Target, an alkylhydroperoxidase-like protein of the AhpD family from Thermodesulfobacteriota: MEKQLEIKSMISGNWAEYRRLMPEVGALHEPLTEEVYKDGVISGKNKRLMALVGGLVHGCRGCILSQTEYALQLGATSEELLEACAVAVSLGGTMAAAESTRVVAYLTEKELL

Starting design, an 87-residue minibinder: GPDEEERDRRIKRLIALGVVRIIAEGKAKGLSNGEIYKLLDEFANKVQKADYSSSVKFFALDAVSAGDDFLATGSADALDRIFERVR

Predicted structure:
């Protein structure tokens, strides 16, 4: 069975290696991420749920897994994550529905379902 | 300023050590990976609610993610990178 936490770890490790190989790109990307996702008029948690919807509609597996992880760390519930999936399904149809199964698998692996 | 940066580095070191402690104590108690993942997420959430800088709060997310990587894969590579950042 495909393990979502192992996939996330692999992508994160390879991104860390890319940033080591391309340090100027990394140095520009990291502050952008921090500025975008800090608490503002929209909470950091809700920004991560918004980003999860974007990842699901776009079909970005790394985005789906990382945004799910960050949302949980910011206190999102499994119910909130599943509702974000429903928003993505409404917008992205069958593709977003298929991508949403990664969120279900991730939550199952973390024993949150 | 320089004093604020020093304070943040100290807090980040304590956060990184907290991640390692949660994992080590959880394993010693026989907790499942799932149970330890929950403790790590709770730890990250506590940091987010505290009066810490944005830099410290983002570091905590990265540190907990590195803890998850260790639990999922057995590799300490991500944790090693976390400790490098606060040397």
């Amino acid at each position: 069975m495909e393990k979502q936490l192992e996939i996330k770890s692999m992508i994160s490790g390879n991104w860390a290696e890319y940033r080591r190989l391309m340090p100027e790109v990394g140095a520009l990307h990291e502050p952008l991420t921090e500025e975008v996702y800090k608490d503002g008029v929209i909470s950091g948690k809700n920004k991560r749920l918004m980003a999860l919807v974007g990842g699901l509609v776009h079909g970005c597996r790394g985005c789906i897994l990382s945004q799910t992880e960050y949302a949980l760390q910011l206190g999102a519930t499994s119910e909130e994550l599943l509702e974000a999936c429903a928003v993505a399904v409404s917008l992205g149809g069958t593709m977003a529905a298929a991508e949403s199964t990664r969120v279900v698998a991730y939550l199952t692996e973390k024993e949150l379902l | 300023g320089p004093d604020e940066e020093e304070r943040d580095r100290r807090i980040k070191r304590l956060i990184a050590l907290g991640v390692v402690r949660i994992i080590a104590e959880g394993k010693a108690k026989g907790l499942s990976n799932g149970e330890i993942y929950k403790l790590l997420d709770e730890f990250a959430n506590k940091v987010q609610k505290a009066d810490y800088s944005s830099s410290v709060k983002f570091f905590a997310l990265d540190a907990v993610s590195a803890g998850d990587d260790f639990l999922a894969t057995g590799s300490a590579d991500a944790l090693d990178r976390i400790f490098e950042r606060v040397r």

The site was mostly helical. Near its middle lay the target's Glu69, Tyr70, Gln73 and Leu74, flanked by an N-terminal stretch bearing Leu5, Lys8 and Ser9, a patch formed by Glu34, Tyr37 and Lys38, and the C-terminal Lys110, Glu111 and Leu112. The binder met this surface chiefly with its second and third helices. All structures and outcomes described here were computed, and none was checked by experiment. Each trial applied one or more swaps to the baseline, the best design up to that point.

In the first trial, the combined Phe58Leu and Leu61Ile swaps in the third helix reduced predicted affinity for the target. The ring of Phe58 had rested against the target's Glu34, Tyr37 and Lys38, whereas leucine reached only Glu34. Isoleucine at 61 kept the contacts with the target's Tyr70 and Gln73 but lost Leu74. Thinner packing was a plausible cause, although the two swaps could not be judged separately.

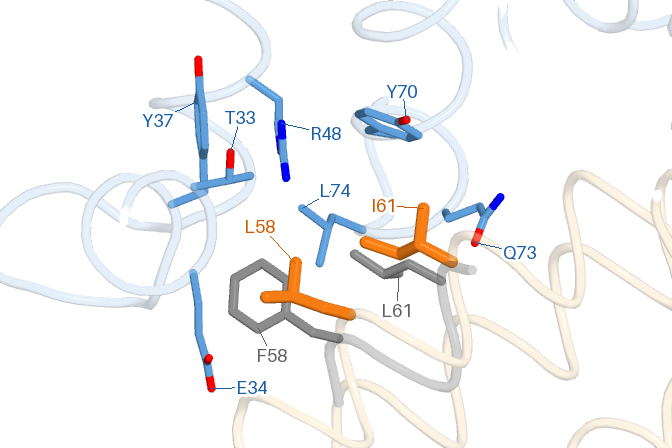
Phe58Leu and Leu61Ile near the target's Glu34, Tyr37, Tyr70, Gln73 and Leu74, with old side chains in gray, new ones in orange and target residues in blue. Throughout, dashed lines are the polar contacts of just the one model drawn; the text counts only contacts that most of the models share.

The Gly34Ala and Ser65Leu variant was predicted to bind far worse than the baseline, and it could not be placed reliably on the target. Gly34, in the second helix, had only grazed the target's Lys110 and Glu111. Ser65, in the third, had hydrogen-bonded to the target's Lys8 and Glu69, which a leucine side chain cannot do. Lost polar bonds or crowding at either position may have been responsible.

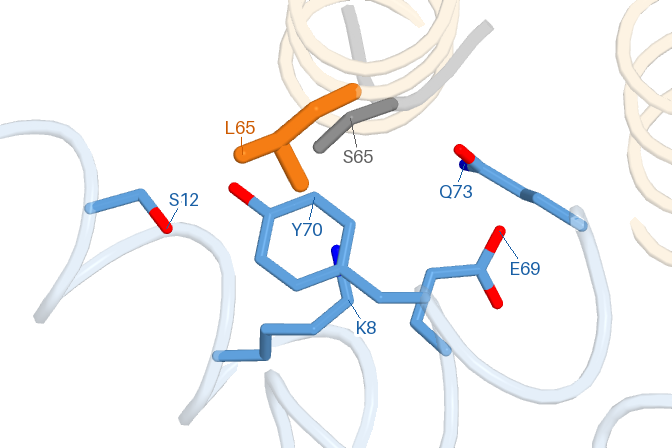
Ser65Leu with the target's Lys8, Glu69 and Gln73.

Tyr37Gln together with Ser65Tyr likely disfavored complex formation, and by a wide margin; again no dependable binding pose emerged. The binder's Tyr37, in the second helix, had lain against the target's Leu5 and Lys110. Glutamine offered less nonpolar surface there, while tyrosine at 65 retained a hydroxyl but held it much farther from the backbone than serine did. Either change might have upset the fit.

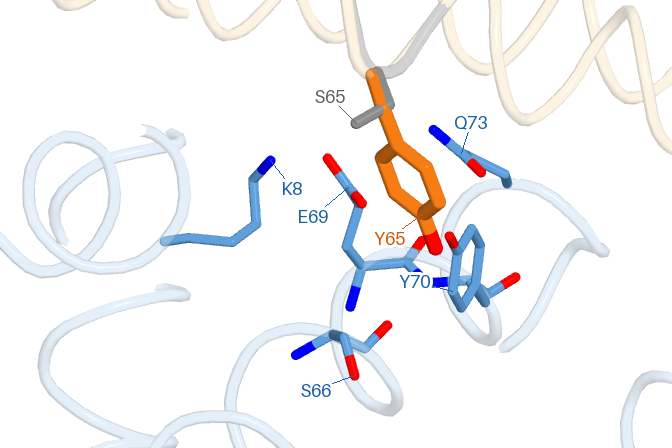
Ser65Tyr, laid onto the earlier design's pose, with the target's Lys8, Glu69 and Gln73.

For Glu35Gln with Ser54Asp, the computed effect on binding was a gain, and this variant became the baseline. Position 35, in the second helix, only brushed the target's Glu111 before and after, but the amide removed a negative charge near that carboxylate. Asp54, in the third helix, settled against the target's Lys38, which serine had hardly reached. The backbone of the binder's Gly34 also gained a hydrogen bond to Glu111. Better charge matching may have helped at either site.

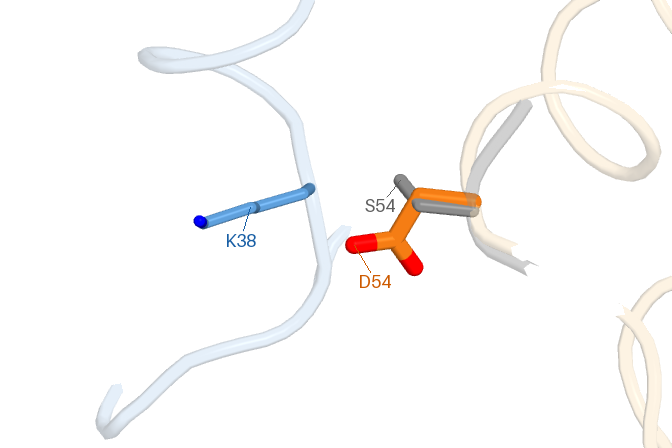
Ser54Asp beside the target's Lys38.

Predicted binding after Ser32Thr was on par with that of the baseline, and the swap was not kept. Both residues hydrogen-bonded to the target's Glu111 from the loop preceding the second helix. Threonine preserved the hydroxyl, and its extra methyl group apparently mattered little.

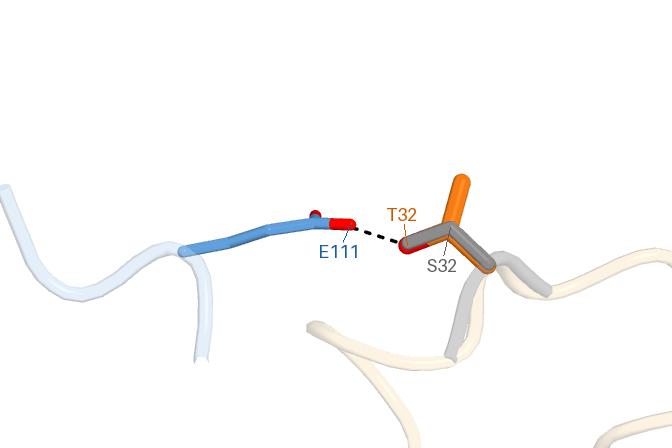
Ser32Thr beside the target's Glu111.

Introducing Tyr37Val and Arg81His sharply reduced the expected affinity and left the binder's placement uncertain. Valine was probably too short to cover the target's Leu5 and Lys110 as the ring had, and it is less suited to a helix. Histidine, however, also shortened the fourth-helix side chain that had lain on the target's Ala16, so the blame could not be assigned.

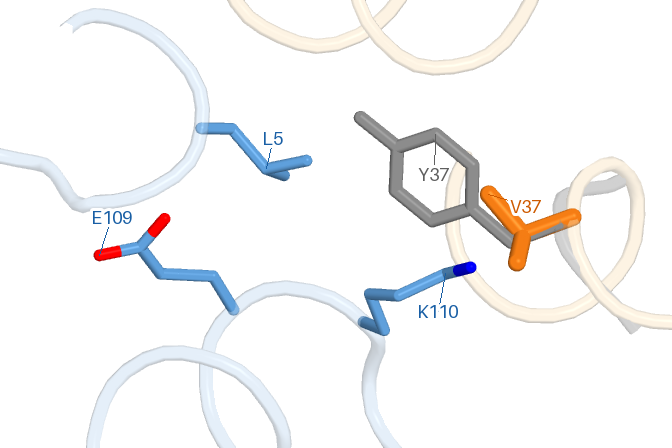
Tyr37Val with the target's Leu5, Glu109 and Lys110.

According to the prediction, the Asp69Leu variant bound much worse than the baseline, with no credible pose. From the third helix, Asp69 had formed a salt bridge with the target's Lys8 and a hydrogen bond with Ser9. As the only swap, leucine accounted for the loss, perhaps because it put a branched hydrocarbon against polar groups that it could not satisfy.

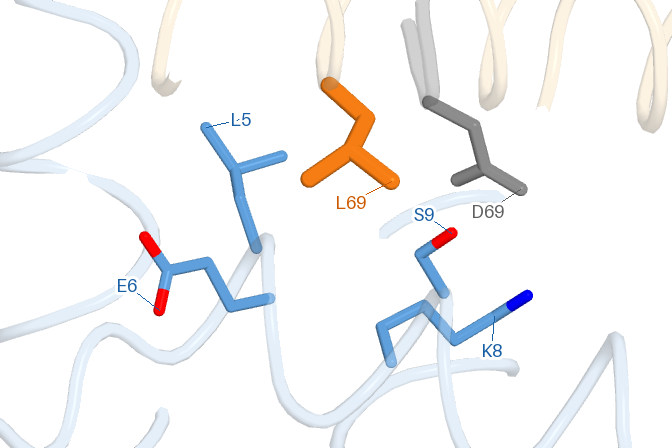
Asp69Leu with the target's Leu5, Glu6, Lys8 and Ser9.

Ala44Ser likely favored complex formation, and it was carried forward into a new baseline. Alanine, in the second helix, had simply touched the target's Gln73. Serine preserved that contact and added a hydrogen bond, while the neighboring Asn45 gained one to the Gln73 backbone. A hydroxyl seemed well suited here, supplying a partner for the glutamine with very little added bulk.

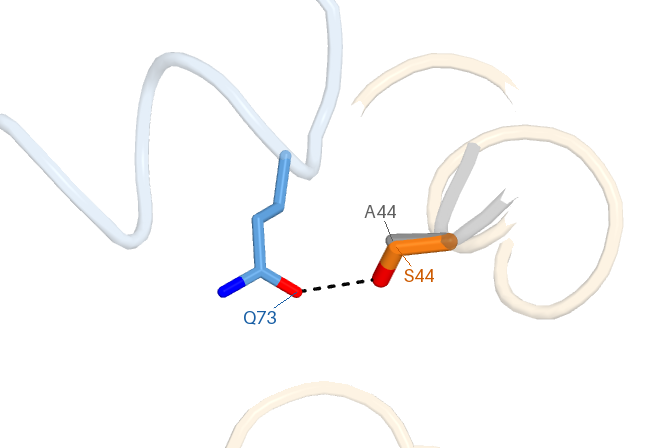
Ala44Ser beside the target's Gln73.

The prediction for Gln48Ile combined with Ala60Asp was a large loss of binding, and no trustworthy complex was obtained. Gln48, in the second helix, had leaned on the target's Leu74, and Ala60, in the third, had been at the fringe of contact with Gln73. Isoleucine's branching may have fitted poorly, or aspartate may have brought a charge into a confined space; the pair did not distinguish these explanations.

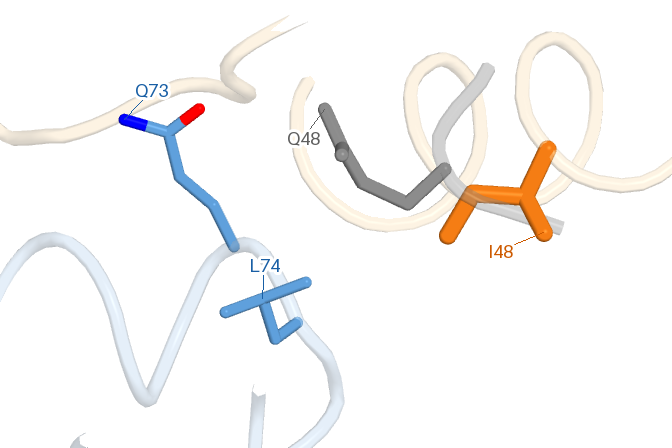
Gln48Ile, laid onto the earlier design's pose, with the target's Gln73 and Leu74.

With Phe58Leu and Ala72Asp, modelled binding was far weaker than that of the baseline. Leu58 touched the target's Thr33 and Glu34 but again missed Tyr37 and Lys38. Asp72, in the third helix, stayed on the target's Leu5 and formed a salt bridge with Lys3, yet also came close to the like-charged Glu6. Elsewhere, the binder's Asp69, Thr73 and Arg81 lost their respective contacts with the target's Lys8, Glu6 and Ala16. The interface appeared to have shifted, and new polar pairings did not compensate.

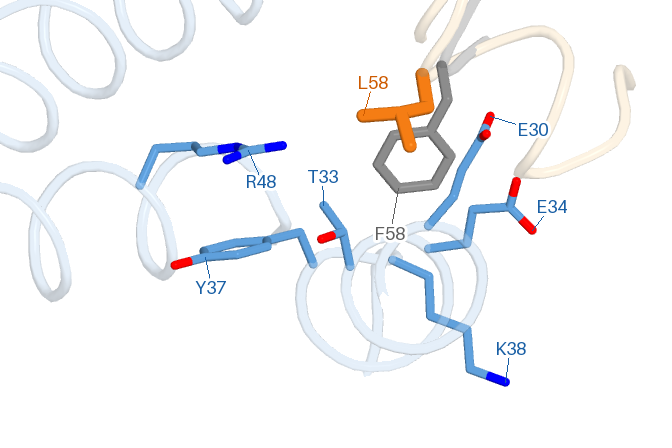
Phe58Leu with the target's Thr33, Glu34, Tyr37 and Lys38.

The Asn45Trp swap was essentially neutral with respect to predicted affinity, so the baseline stood. Asparagine, in the second helix, had hydrogen-bonded to the target's backbone at Gln73 and Leu74. Tryptophan gave up those bonds and lay across Leu74 and Gly75, while the binder's Ser65 gained a backbone hydrogen bond to the target's Lys8. Packing may have roughly repaid the lost polar contacts.

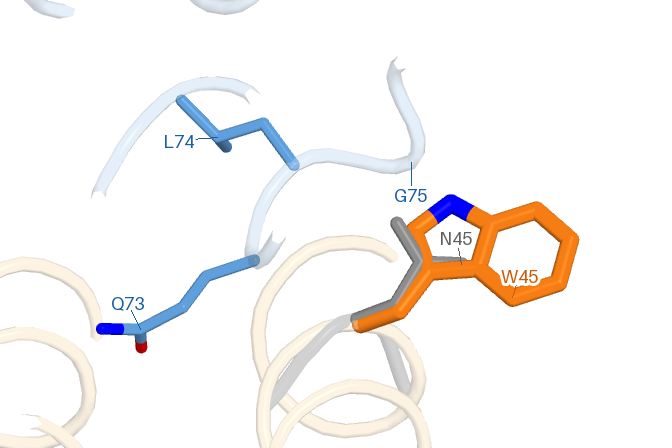
Asn45Trp with the target's Gln73, Leu74 and Gly75.

The variant bearing Phe58Val and Ser65His was computed to bind far worse than the baseline. Valine retained only the target's Glu34. Histidine kept the hydrogen bonds to the target's Lys8 and Glu69 and added Ser12, and the binder's Asp54 formed a salt bridge with the target's Lys38. However, the binder's Gly34, Asp69 and Thr73 lost links to the target's Glu111, Lys8 and Glu6. Removal of the phenyl ring, added bulk at 65, or both may have outweighed the new contacts.

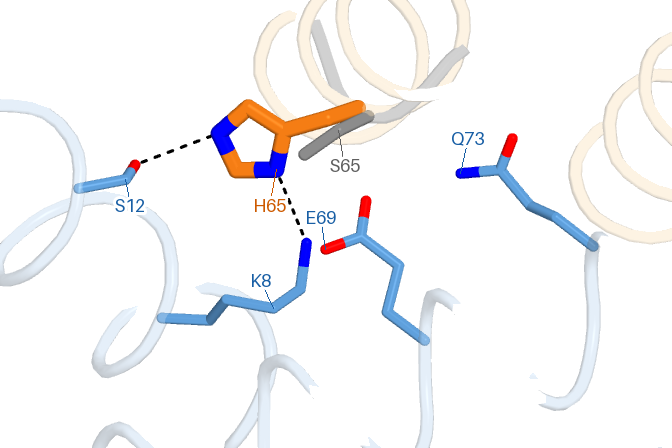
Ser65His with the target's Lys8, Ser12, Glu69 and Gln73.

Asn33Arg likely left complex formation unaffected and was not retained. Asparagine, at the start of the second helix, had only skimmed the target's Glu111, and arginine found no lasting partner. A nearby opposite charge was evidently not enough to secure a salt bridge.

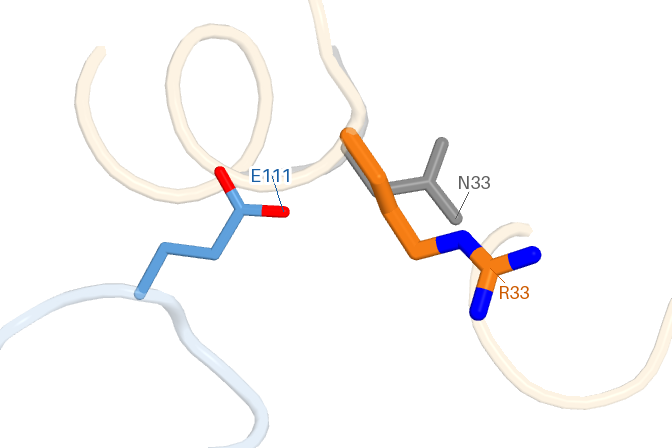
Asn33Arg near the target's Glu111.

For Tyr37Phe, the predicted result was no appreciable change in binding, and tyrosine stayed. Phenylalanine covered the target's Leu5 and Lys110 just as tyrosine had. This suggested that the useful part was the ring, which can lie against both a leucine and the hydrocarbon stem of a lysine, and that the hydroxyl was dispensable.

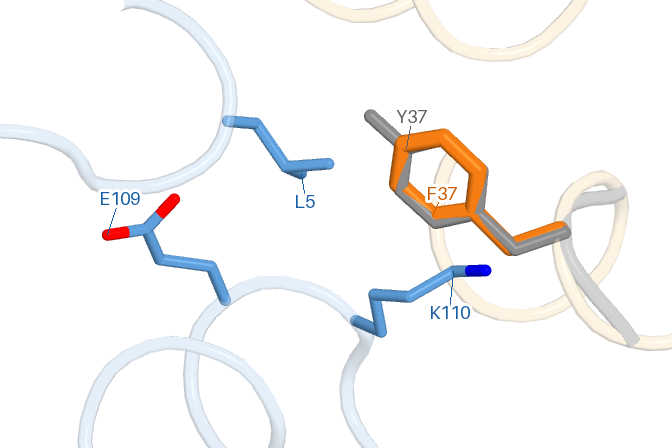
Tyr37Phe with the target's Leu5, Glu109 and Lys110.

Expected binding after Asp69Ser about matched that of the baseline, which remained in place. Serine kept the hydrogen bond to the target's Ser9 but gave up the salt bridge with Lys8. The earlier result with leucine was therefore unlikely to reflect loss of charge alone; a small polar side chain seemed sufficient.

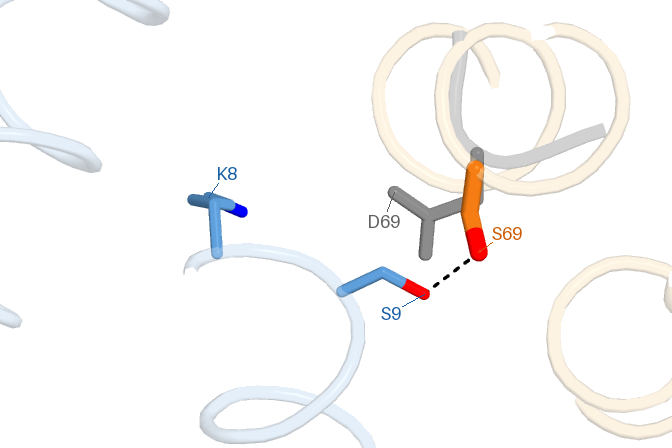
Asp69Ser with the target's Lys8 and Ser9.

The Leu61Phe swap lowered predicted affinity and was discarded. Phenylalanine remained against the target's Tyr70 and Gln73 and extended to Leu74, but the backbone hydrogen bond to Gln73 disappeared. The binder's Phe58 also slipped from the target's Lys38 toward Thr33, and the binder's Thr73 left Glu6. The larger ring probably displaced the third helix from its preferred seat.

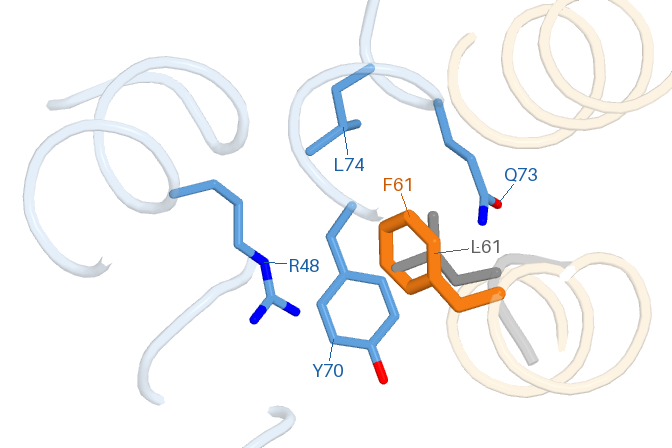
Leu61Phe with the target's Arg48, Tyr70, Gln73 and Leu74.

The best design overall carried Glu35Gln, Ala44Ser and Ser54Asp. It was predicted to bind far better than the starting design, through a confidently modelled interface.

Its sequence: GPDEEERDRRIKRLIALGVVRIIAEGKAKGLSNGQIYKLLDEFSNKVQKADYSDSVKFFALDAVSAGDDFLATGSADALDRIFERVR

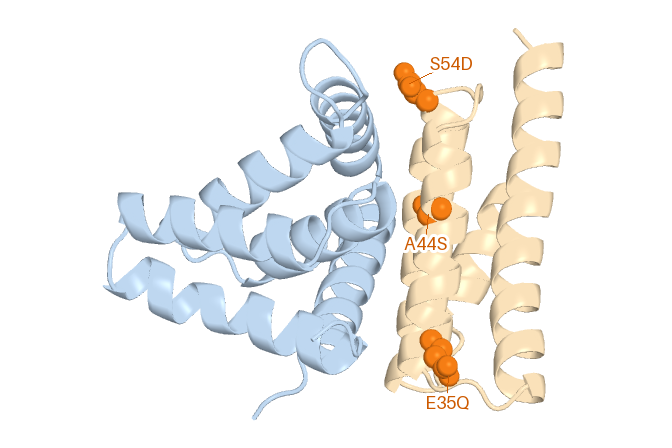
The whole final complex, with the target in pale blue, the binder in pale orange and the side chains that differ from the start as orange spheres.

Taken together, the predictions favored a binder that surrounded the target's Gln73 with closely fitting residues: serine at 44 for a hydrogen bond and leucine at 61 for packing against Gln73 and Tyr70. On either side, they favored aromatic rings at binder position 37, over the target's Leu5 and Lys110, and at 58, over its Glu34, Tyr37 and Lys38. Facing the target's Lys8, Ser9 and Glu69, they favored small polar residues, namely serine at 65 and aspartate or serine at 69. The evidence for needing rings at 37 and 58 and serine at 65 came from paired swaps and was less secure.

At the margins, glutamine at 35 and aspartate at 54 were favored as a pair, in keeping with the charges of the target's Glu111 and Lys38. Binder positions 32, 33 and 45 tolerated the alternatives tried. The predictions argued most directly against leucine at 69 and phenylalanine at 61, and more tentatively against shrinking the two rings, enlarging residue 65, or placing aspartate at 60 or 72. Added contacts tended not to help when established ones were lost in exchange.